# Antibody Fv designs against a Bacillota HMA domain

The binder covered a surface of strands, flanking loops and one helix on an HMA domain-containing protein from Bacillota, where hydrophobic and charged side chains lay close together. All structures and binding outcomes were computed, and none had experimental support.

Target sequence: MCECCTPKEHLGHLHVSGVSEADLEKLNEVVSSLPGVFRATLADHGESEAVVLFDKRVVSPERIREALAGKGYKVS

Starting Fv: VH: QVQLQQSAAELARPGASVKMSCKASGYTFTKYFMHWIKQRPGQGLEWIGYIDPKTGRKEYNQKFRDKTTLTADKSSSTAYMQLSSLTSEDSAVYYCAREDHSVLAFDYWGQGTLVTVSA VL: QAVVTQESALTTSPGETVTLTCRSSTGAGANAPMANWVQEKPDHLFTGLIGGTDVRLPGVPARFSGSLIGDKAALTITGAQTEDEAIYFCALVVPNGAVFGGGTKLTVL

Predicted starting complex, target first:
């Protein structure tokens, strides 16, 4: 496999359960305050799940989980 | 074979509105954000905004928020941008560009729509 | 309201290695940007090259690579070719959008 074809990921993905389209705006308001977090988007399929995109060089997934859990989100 | 086909050049009067289109093919339209970018002659690029075709969620550059309306039609895989209250400063080439948010890349671009605003 | 700064012009020769840079006026701040590199050829032919700061997009020649050098994003062309003569834009992706640099005109003589 060509190493040029493998992503060198500084970009992290964290999944959040129970997020509908209506909840996405509020979720984005929460995550926009965290250094290193870019945005939240809905998952590819019609499930109630969001994906938080973040910079692994700046923030850990554990830190994001803690912040979201404090706001009542279920994070895997 | 990803393609973004933009609508034809527009000639408009000051104060008018124009609505341009960006038809996507070769991929699942709702999986990628669609961005719009302005290029004036002899100047660089200005980011206008994006739309998430899956949800209709939009973000605008504050400079363009009162000027621009972004929409998307999932059934035709087409994104639209409407510019209102045109002035000569709106004369530019406007591009649609796809973002793959898994790598935060503007990977495919349309060919541009020229808008000319003249009295 | 970040300003993205790029070299206005650079000149290189076929076979040489050249590095283009891209810096935000506000630095890293509270939200770290991700760099995106785009090539413009005549007439208004835009092609994505690099996303996520260092991820080469499909179909982009291996001579193009992205990296971070200090507080700058960098695009390196290893073994420049005459067809690489173009304008190269950097975009810094931020939480609520993107900010483009002014572009670097690369001349290959």
């Amino acid at each position: 496999m060509c190493e040029c074809c493998t992503p060198k990921e500084h970009l992290g993905h964290l999944h959040v359960s129970g997020v509908s389209e209506a909840d996405l705006e509020k979720l984005n308001e929460v995550v926009s305050s965290l250094p290193g977090v870019f945005r939240a988007t809905l998952a590819d399929h019609g499930e109630s799940e969001a994906v938080v995109l973040f910079d692994k060089r700046v923030v850990s997934p554990e830190r994001i989980r803690e912040a979201l859990a404090g706001k009542g989100y279920k994070v895997s | 074979q990803v393609q973004l086909q933009q609508s034809a050049a527009e000639l408009a009067r000051p104060g008018a509105s124009v609505k341009m289109s960006c038809k996507a093919s070769g991929y699942t339209f709702t999986k990628y954000f669609m961005h719009w970018i302005k290029q004036r002659p002899g100047q660089g690029l200005e980011w206008i905004g994006y739309i998430d075709p899956k949800t209709g969620r939009k973000e605008y550059n504050q400079k363009f928020r009162d000027k621009t309306t972004l929409t998307a039609d999932k059934s035709s895989s087409t994104a639209y941008m409407q510019l209102s209250s045109l002035t000569s400063e709106d004369s530019a080439v406007y591009y649609c560009a796809r973002e793959d948010h898994s790598v935060l890349a503007f990977d495919y671009w349309g060919q541009g729509t020229l808008v000319t605003v003249s009295a | 309201q970040a300003v993205v700064t790029q070299e206005s012009a650079l000149t290189t020769s076929p076979g040489e290695t050249v590095t283009l840079t891209c810096r935000s006026s506000t630095g890293a701040g509270a939200n770290a940007p991700m760099a995106n590199w785009v090539q413009e050829k005549p007439d208004h032919l835009f092609t994505g090259l690099i996303g996520g700061t260092d991820v080469r997009l499909p179909g982009v020649p291996a001579r193009f690579s992205g990296s971070l050098i200090g507080d700058k994003a960098a695009l390196t062309i290893t073994g420049a070719q005459t067809e690489d003569e173009a304008i190269y834009f950097c975009a810094l992706v931020v939480p609520n959008g993107a900010v483009f640099g002014g572009g670097t005109k690369l001349t290959v003589l």

Numbering ran sequentially along each chain and followed no antibody scheme. Each design was made from, and compared with, the best one so far, termed the reference.

## Design 1

Light-chain P33Q replaced a CDR-L1 proline that only grazed target R57. The mutation was predicted to help binding greatly and was carried forward. The Q33 backbone hydrogen-bonded to target D55, and neighbouring light-chain A32 settled against target G36 and F38, although some heavy-chain contacts were lost. Proline lacks an amide hydrogen and restricts the backbone, so removing it probably let the loop fit this surface.

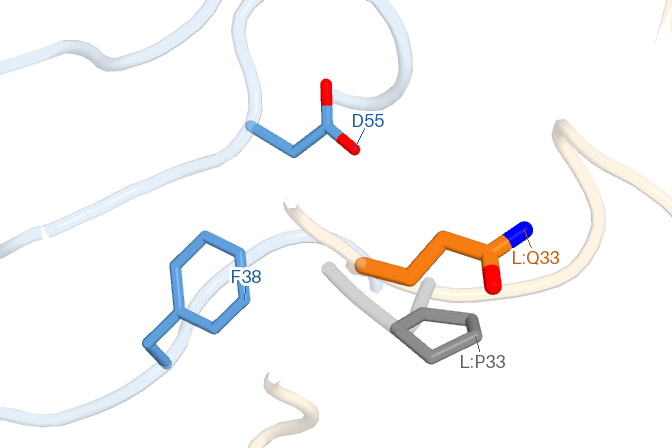
Light-chain P33Q near target F38 and D55, with the old side chain gray, the new one orange and target residues blue. The close-ups each come from a single predicted structure, whose polar contacts are dashed; the text counts only contacts that most of the models share.

## Design 2

Heavy-chain R57Y and S102R were combined with light-chain T53D. Of the old residues, R57 brushed target N28, S102 hydrogen-bonded through its backbone to target H13, and T53 brushed target H10. The mutations raised predicted affinity, and this design became the reference.

Y57 lay against target E25 and N28, R102 kept the backbone bond, and D53 made only slight contacts. The broad tyrosine ring may have suited the helix surface, but no mutation was tested alone.

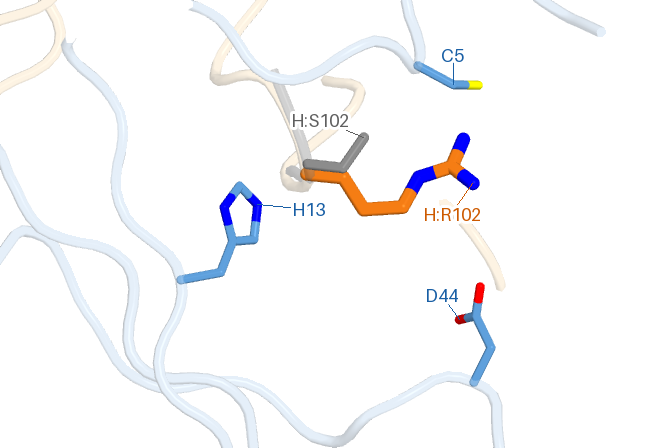
Heavy-chain S102R with target C5, H13 and D44.

## Design 3

Light-chain A32Y, D53F and V94P altered an alanine resting on target G36 and F38, an aspartate skimming target H10 and R57, and a valine skimming F38. The predicted outcome was a large loss of affinity, and the reference was retained. The complex could not be modelled with confidence, so any explanation was tentative: tyrosine may have been too bulky for the alanine's site, or proline may have distorted CDR-L3.

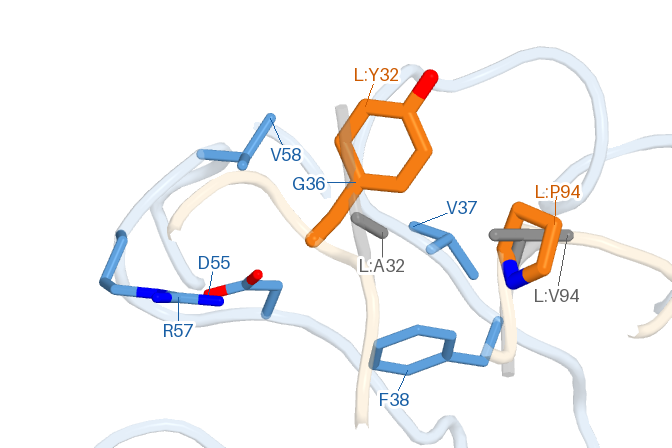
Light-chain A32Y and V94P with target G36, F38 and D55.

## Design 4

Light-chain D54E lengthened a CDR-L2 residue that formed a salt bridge with target K8. It likely tied with the reference on predicted binding and was not kept. E54 found no stable partner, and heavy-chain V103 left target C4, suggesting that neither contact contributed much.

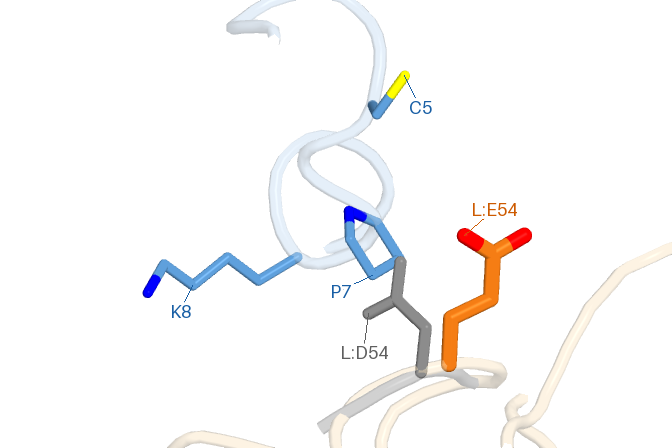
Light-chain D54E with target C5, P7 and K8.

## Design 5

Heavy-chain K31S and T55A were paired with light-chain L57A. K31 had no persistent contact, T55 lay against target E21 and L42, and L57 grazed target C4. The set was predicted to make a better binder and became the reference.

A55 retained the contact with target L42, while S31 and A57 did not engage the target. All three side chains became smaller, but the contacts did not explain the gain.

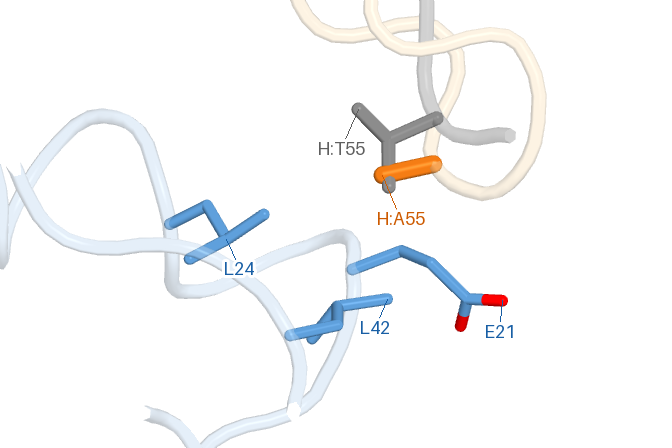
Heavy-chain T55A with target E21, L24 and L42.

## Design 6

Light-chain A30G, V55T and V94I changed two residues without lasting target contacts and a valine, V94, at the edge of target F38. Modelled binding was essentially unchanged, and the reference stood. G30 and T55 stayed off the target and I94 still only brushed F38, consistent with peripheral roles.

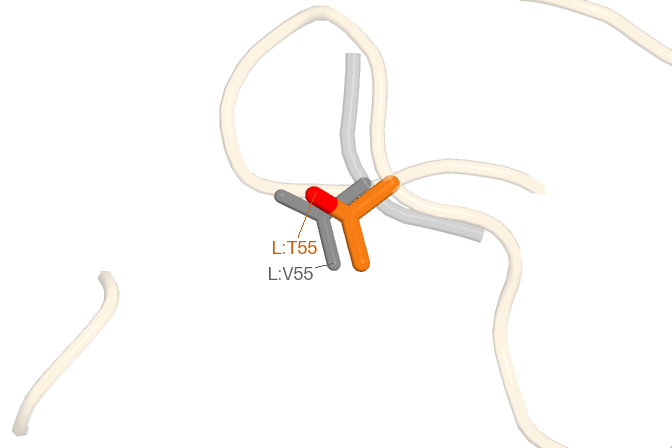
Light-chain V55T, with no target residue close enough to be drawn.

## Design 7

Heavy-chain H101N accompanied light-chain A30G and N31G. H101 rested on target T41, A30 was unengaged, and N31 hydrogen-bonded to the backbone of target G36. Introducing the mutations lowered predicted affinity, and they were discarded.

N101 hydrogen-bonded to target T41 and light-chain D53 gained a salt bridge with target R57. However, G31 could not keep the G36 bond, and heavy-chain R102 no longer lay against target D44. These losses plausibly outweighed the gains.

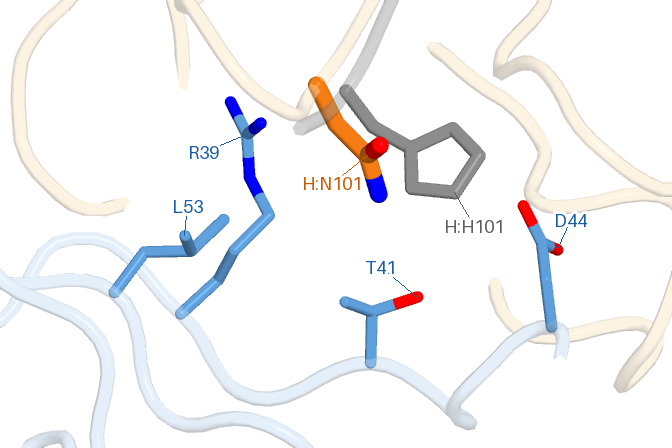
Heavy-chain H101N with target R39, T41, D44 and L53.

## Design 8

Heavy-chain L104F enlarged a CDR-H3 leucine seated against target L11 and F38. The prediction was a loss of affinity, so leucine was retained. F104 additionally reached target R39 and L53, but heavy-chain R102 lost its backbone bond to target H13. The ring may have shifted the loop, trading a well-placed hydrogen bond for wider contact.

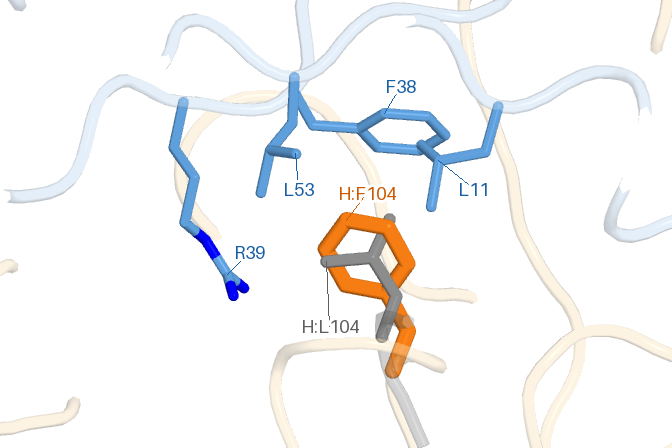
Heavy-chain L104F with target L11, F38, R39 and L53.

## Design 9

Heavy-chain D100N and H101N were combined with light-chain A30G. Only H101, against target T41, had held a consistent contact. In the prediction, this design lost to the reference on binding and was dropped.

All three new residues merely skimmed the target, and heavy-chain R102 again lost its packing against target D44. Since A30G had been tolerated in design 6, the CDR-H3 mutations were the likelier cause.

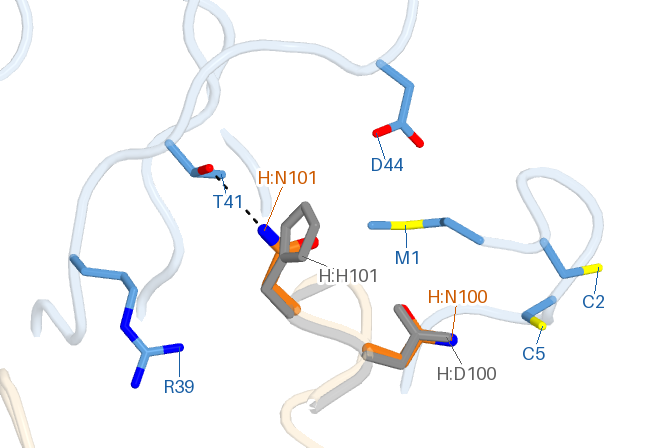
Heavy-chain H101N and D100N with target C5, R39, T41 and D44.

## Design 10

Heavy-chain Y57L was joined by light-chain A32S and V93Y. Y57 covered target L24, E25 and N28, A32 met target G36 and F38, and V93 also met F38. The result was predicted to be a much poorer binder and was set aside.

Y93 still contacted target F38, but L57 no longer reached N28, and S32 contacted target V58 in place of G36 and F38. Light-chain Q33 lost its bond to target D55. Displacement of CDR-L1 was a plausible cause, though no single mutation could be blamed.

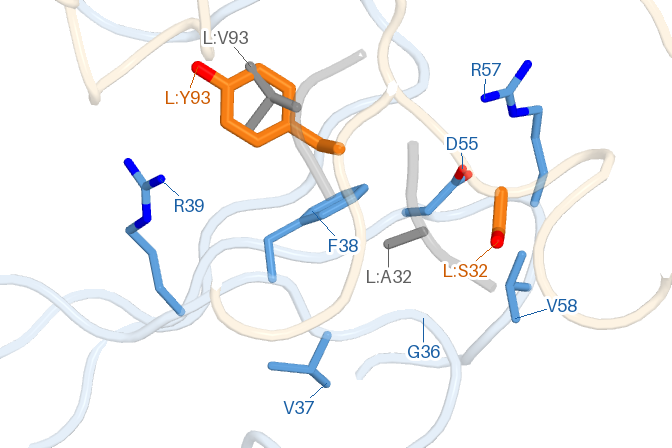
Light-chain A32S and V93Y with target G36, F38, D55 and V58.

## Design 11

Heavy-chain H101S and light-chain N31G and A32G trimmed side chains that contacted target T41, the G36 backbone, and G36 and F38, respectively. They were predicted to hurt binding severely and were not adopted.

S101 and G31 made only glancing contacts. The G32 backbone took over the bond to target D55 from light-chain Q33, suggesting that the glycine-rich loop had slipped out of position.

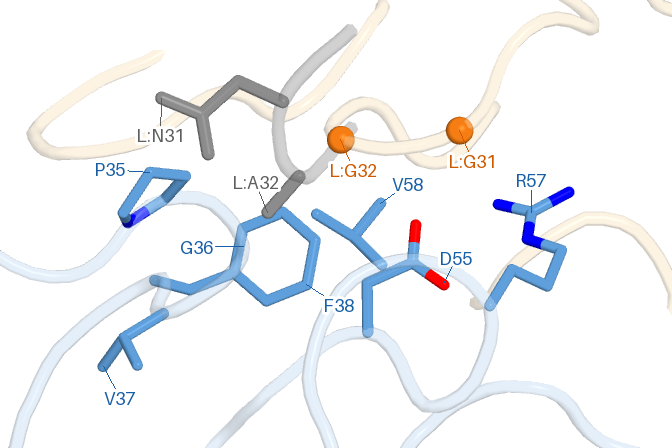
Light-chain A32G and N31G with target G36, F38, D55 and R57.

## Design 12

The mutations were heavy-chain F33L, E99D and R102E. F33 lay against target R39 and T41, E99 formed a salt bridge with R39, and R102 formed one with target D44. Together they reduced predicted affinity, leaving the reference in place.

L33 and D99 preserved their predecessors' contacts, and E102 kept the backbone bond to target H13. However, E102 placed a negative charge beside target D44, making repulsion a likely contributor.

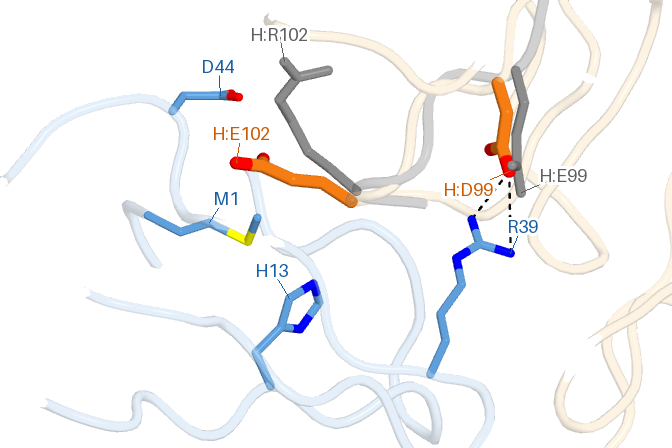
Heavy-chain R102E and E99D with target H13, R39 and D44.

## Design 13

Light-chain V94I was tested alone, at a position that only grazed target F38. No appreciable change in affinity was predicted, and it was not carried forward. Isoleucine touched F38 just as lightly, so its extra carbon apparently found nothing to fill.

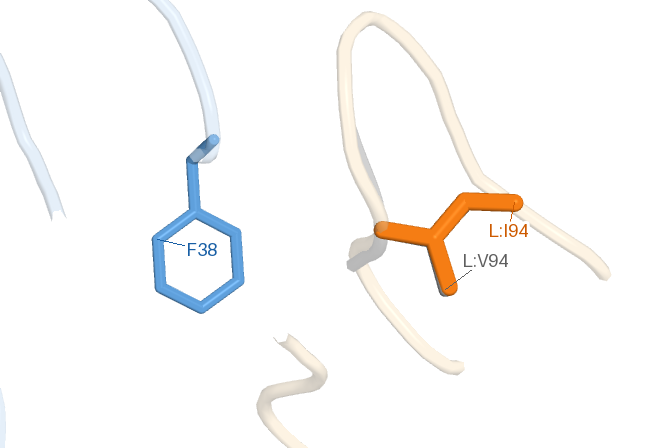
Light-chain V94I with target F38.

## Design 14

Heavy-chain R102N was combined with light-chain M34L and G52Q. R102 engaged target H13 and D44, M34 lay against target H10, L11 and F38, and G52 had no regular partner. Predicted binding was about level with the reference, which was retained.

N102 kept the H13 bond and hydrogen-bonded to target D44. L34 lost target H10, whereas Q52 bonded to the backbone of target T6 and K8. Gains and losses may have cancelled.

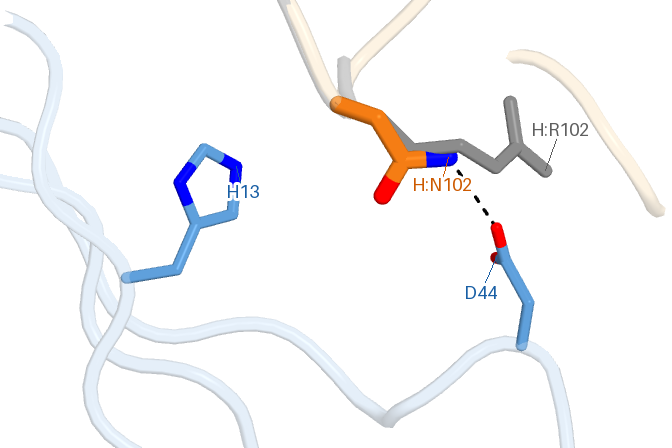
Heavy-chain R102N with target H13 and D44.

## Design 15

Heavy-chain R102H accompanied light-chain V94Y and N96I. R102 bound target H13 and D44, V94 brushed target F38, and N96 shared a backbone-to-backbone hydrogen bond with F38. The design was predicted to be a far weaker binder and was discarded.

H102 hydrogen-bonded to both of the arginine's partners, much as asparagine had, and Y94 remained marginal. I96 lost the F38 bond, and light-chain Q33 lost its bonds to target D55 and R57. This pointed to the light-chain mutations, without separating them.

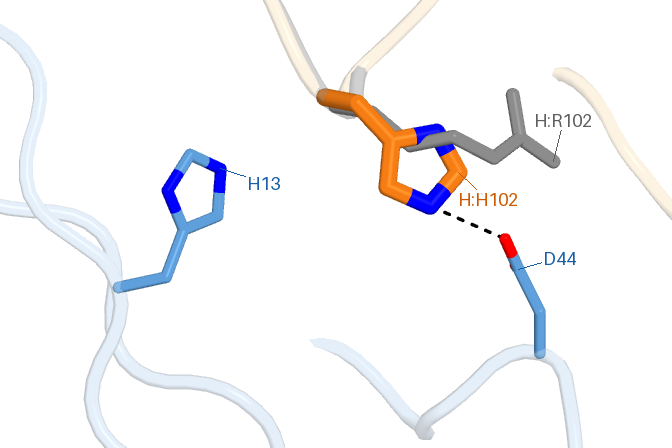
Heavy-chain R102H with target H13 and D44.

## Design 16

Heavy-chain F33P removed a CDR-H1 ring lying against target R39 and T41. It was predicted to impair binding and was not kept. P33 only skimmed T41. Heavy-chain D52 gained contacts, but heavy-chain K54 lost its bond to the target A43 backbone and R102 its salt bridge with target D44. Proline probably covered too little of this surface and may have reshaped the loop.

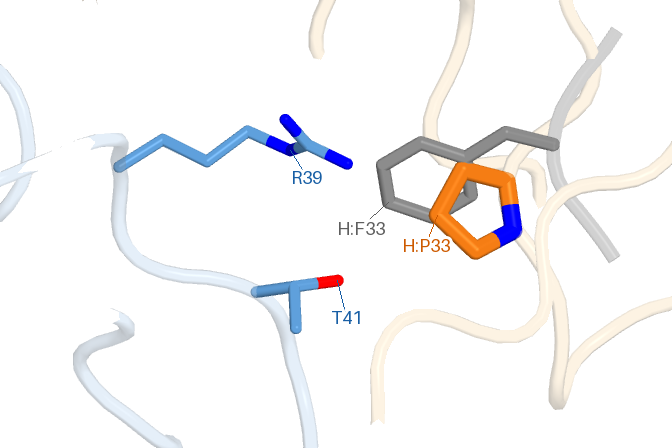
Heavy-chain F33P with target R39 and T41.

## Final design and target preferences

Design 5 was the best overall, with a confidently modelled interface and far better predicted binding than the starting Fv. It carried heavy-chain K31S, T55A, R57Y and S102R and light-chain P33Q, T53D and L57A.

Final Fv: VH: QVQLQQSAAELARPGASVKMSCKASGYTFTSYFMHWIKQRPGQGLEWIGYIDPKAGYKEYNQKFRDKTTLTADKSSSTAYMQLSSLTSEDSAVYYCAREDHRVLAFDYWGQGTLVTVSA VL: QAVVTQESALTTSPGETVTLTCRSSTGAGANAQMANWVQEKPDHLFTGLIGGDDVRAPGVPARFSGSLIGDKAALTITGAQTEDEAIYFCALVVPNGAVFGGGTKLTVL

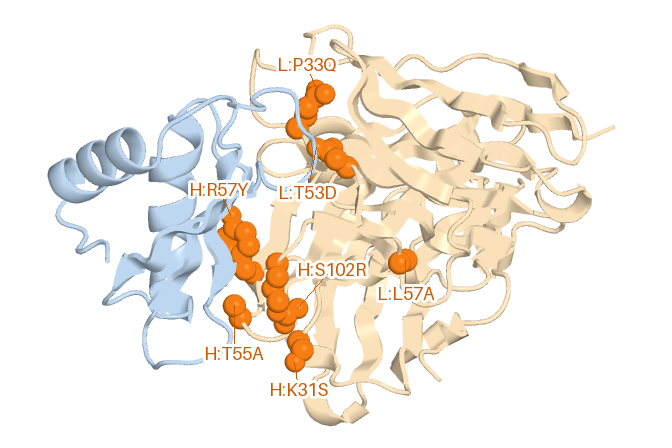
The final complex, with the target pale blue, the binder pale orange and side chains differing from the start as orange spheres.

The predictions favored compact hydrophobic side chains around target L11 and F38: heavy-chain L104 and light-chain A32, M34 and V93. Hydrogen bonds flanked this patch, from light-chain N31 to target G36, the Q33 backbone to target D55 and R57, and the N96 backbone to F38.

On the heavy chain, the favored residues were a sizeable hydrophobic one at position 33 over target R39 and T41, an acid at 99 facing R39, histidine at 101 against T41, and tyrosine at 57 along the helix. Position 102 appeared to suit a positive or neutral hydrogen-bond donor beside target D44. Several of these preferences rested on combined mutations.

The predictions disfavored proline at position 33 of either chain, phenylalanine at heavy-chain 104 and, less certainly, an acid at heavy-chain 102 or replacement of light-chain N31, A32 or N96. Added contacts did not reliably help, and every design with a confident model that broke the bond between light-chain Q33 and target D55 was predicted to bind far worse.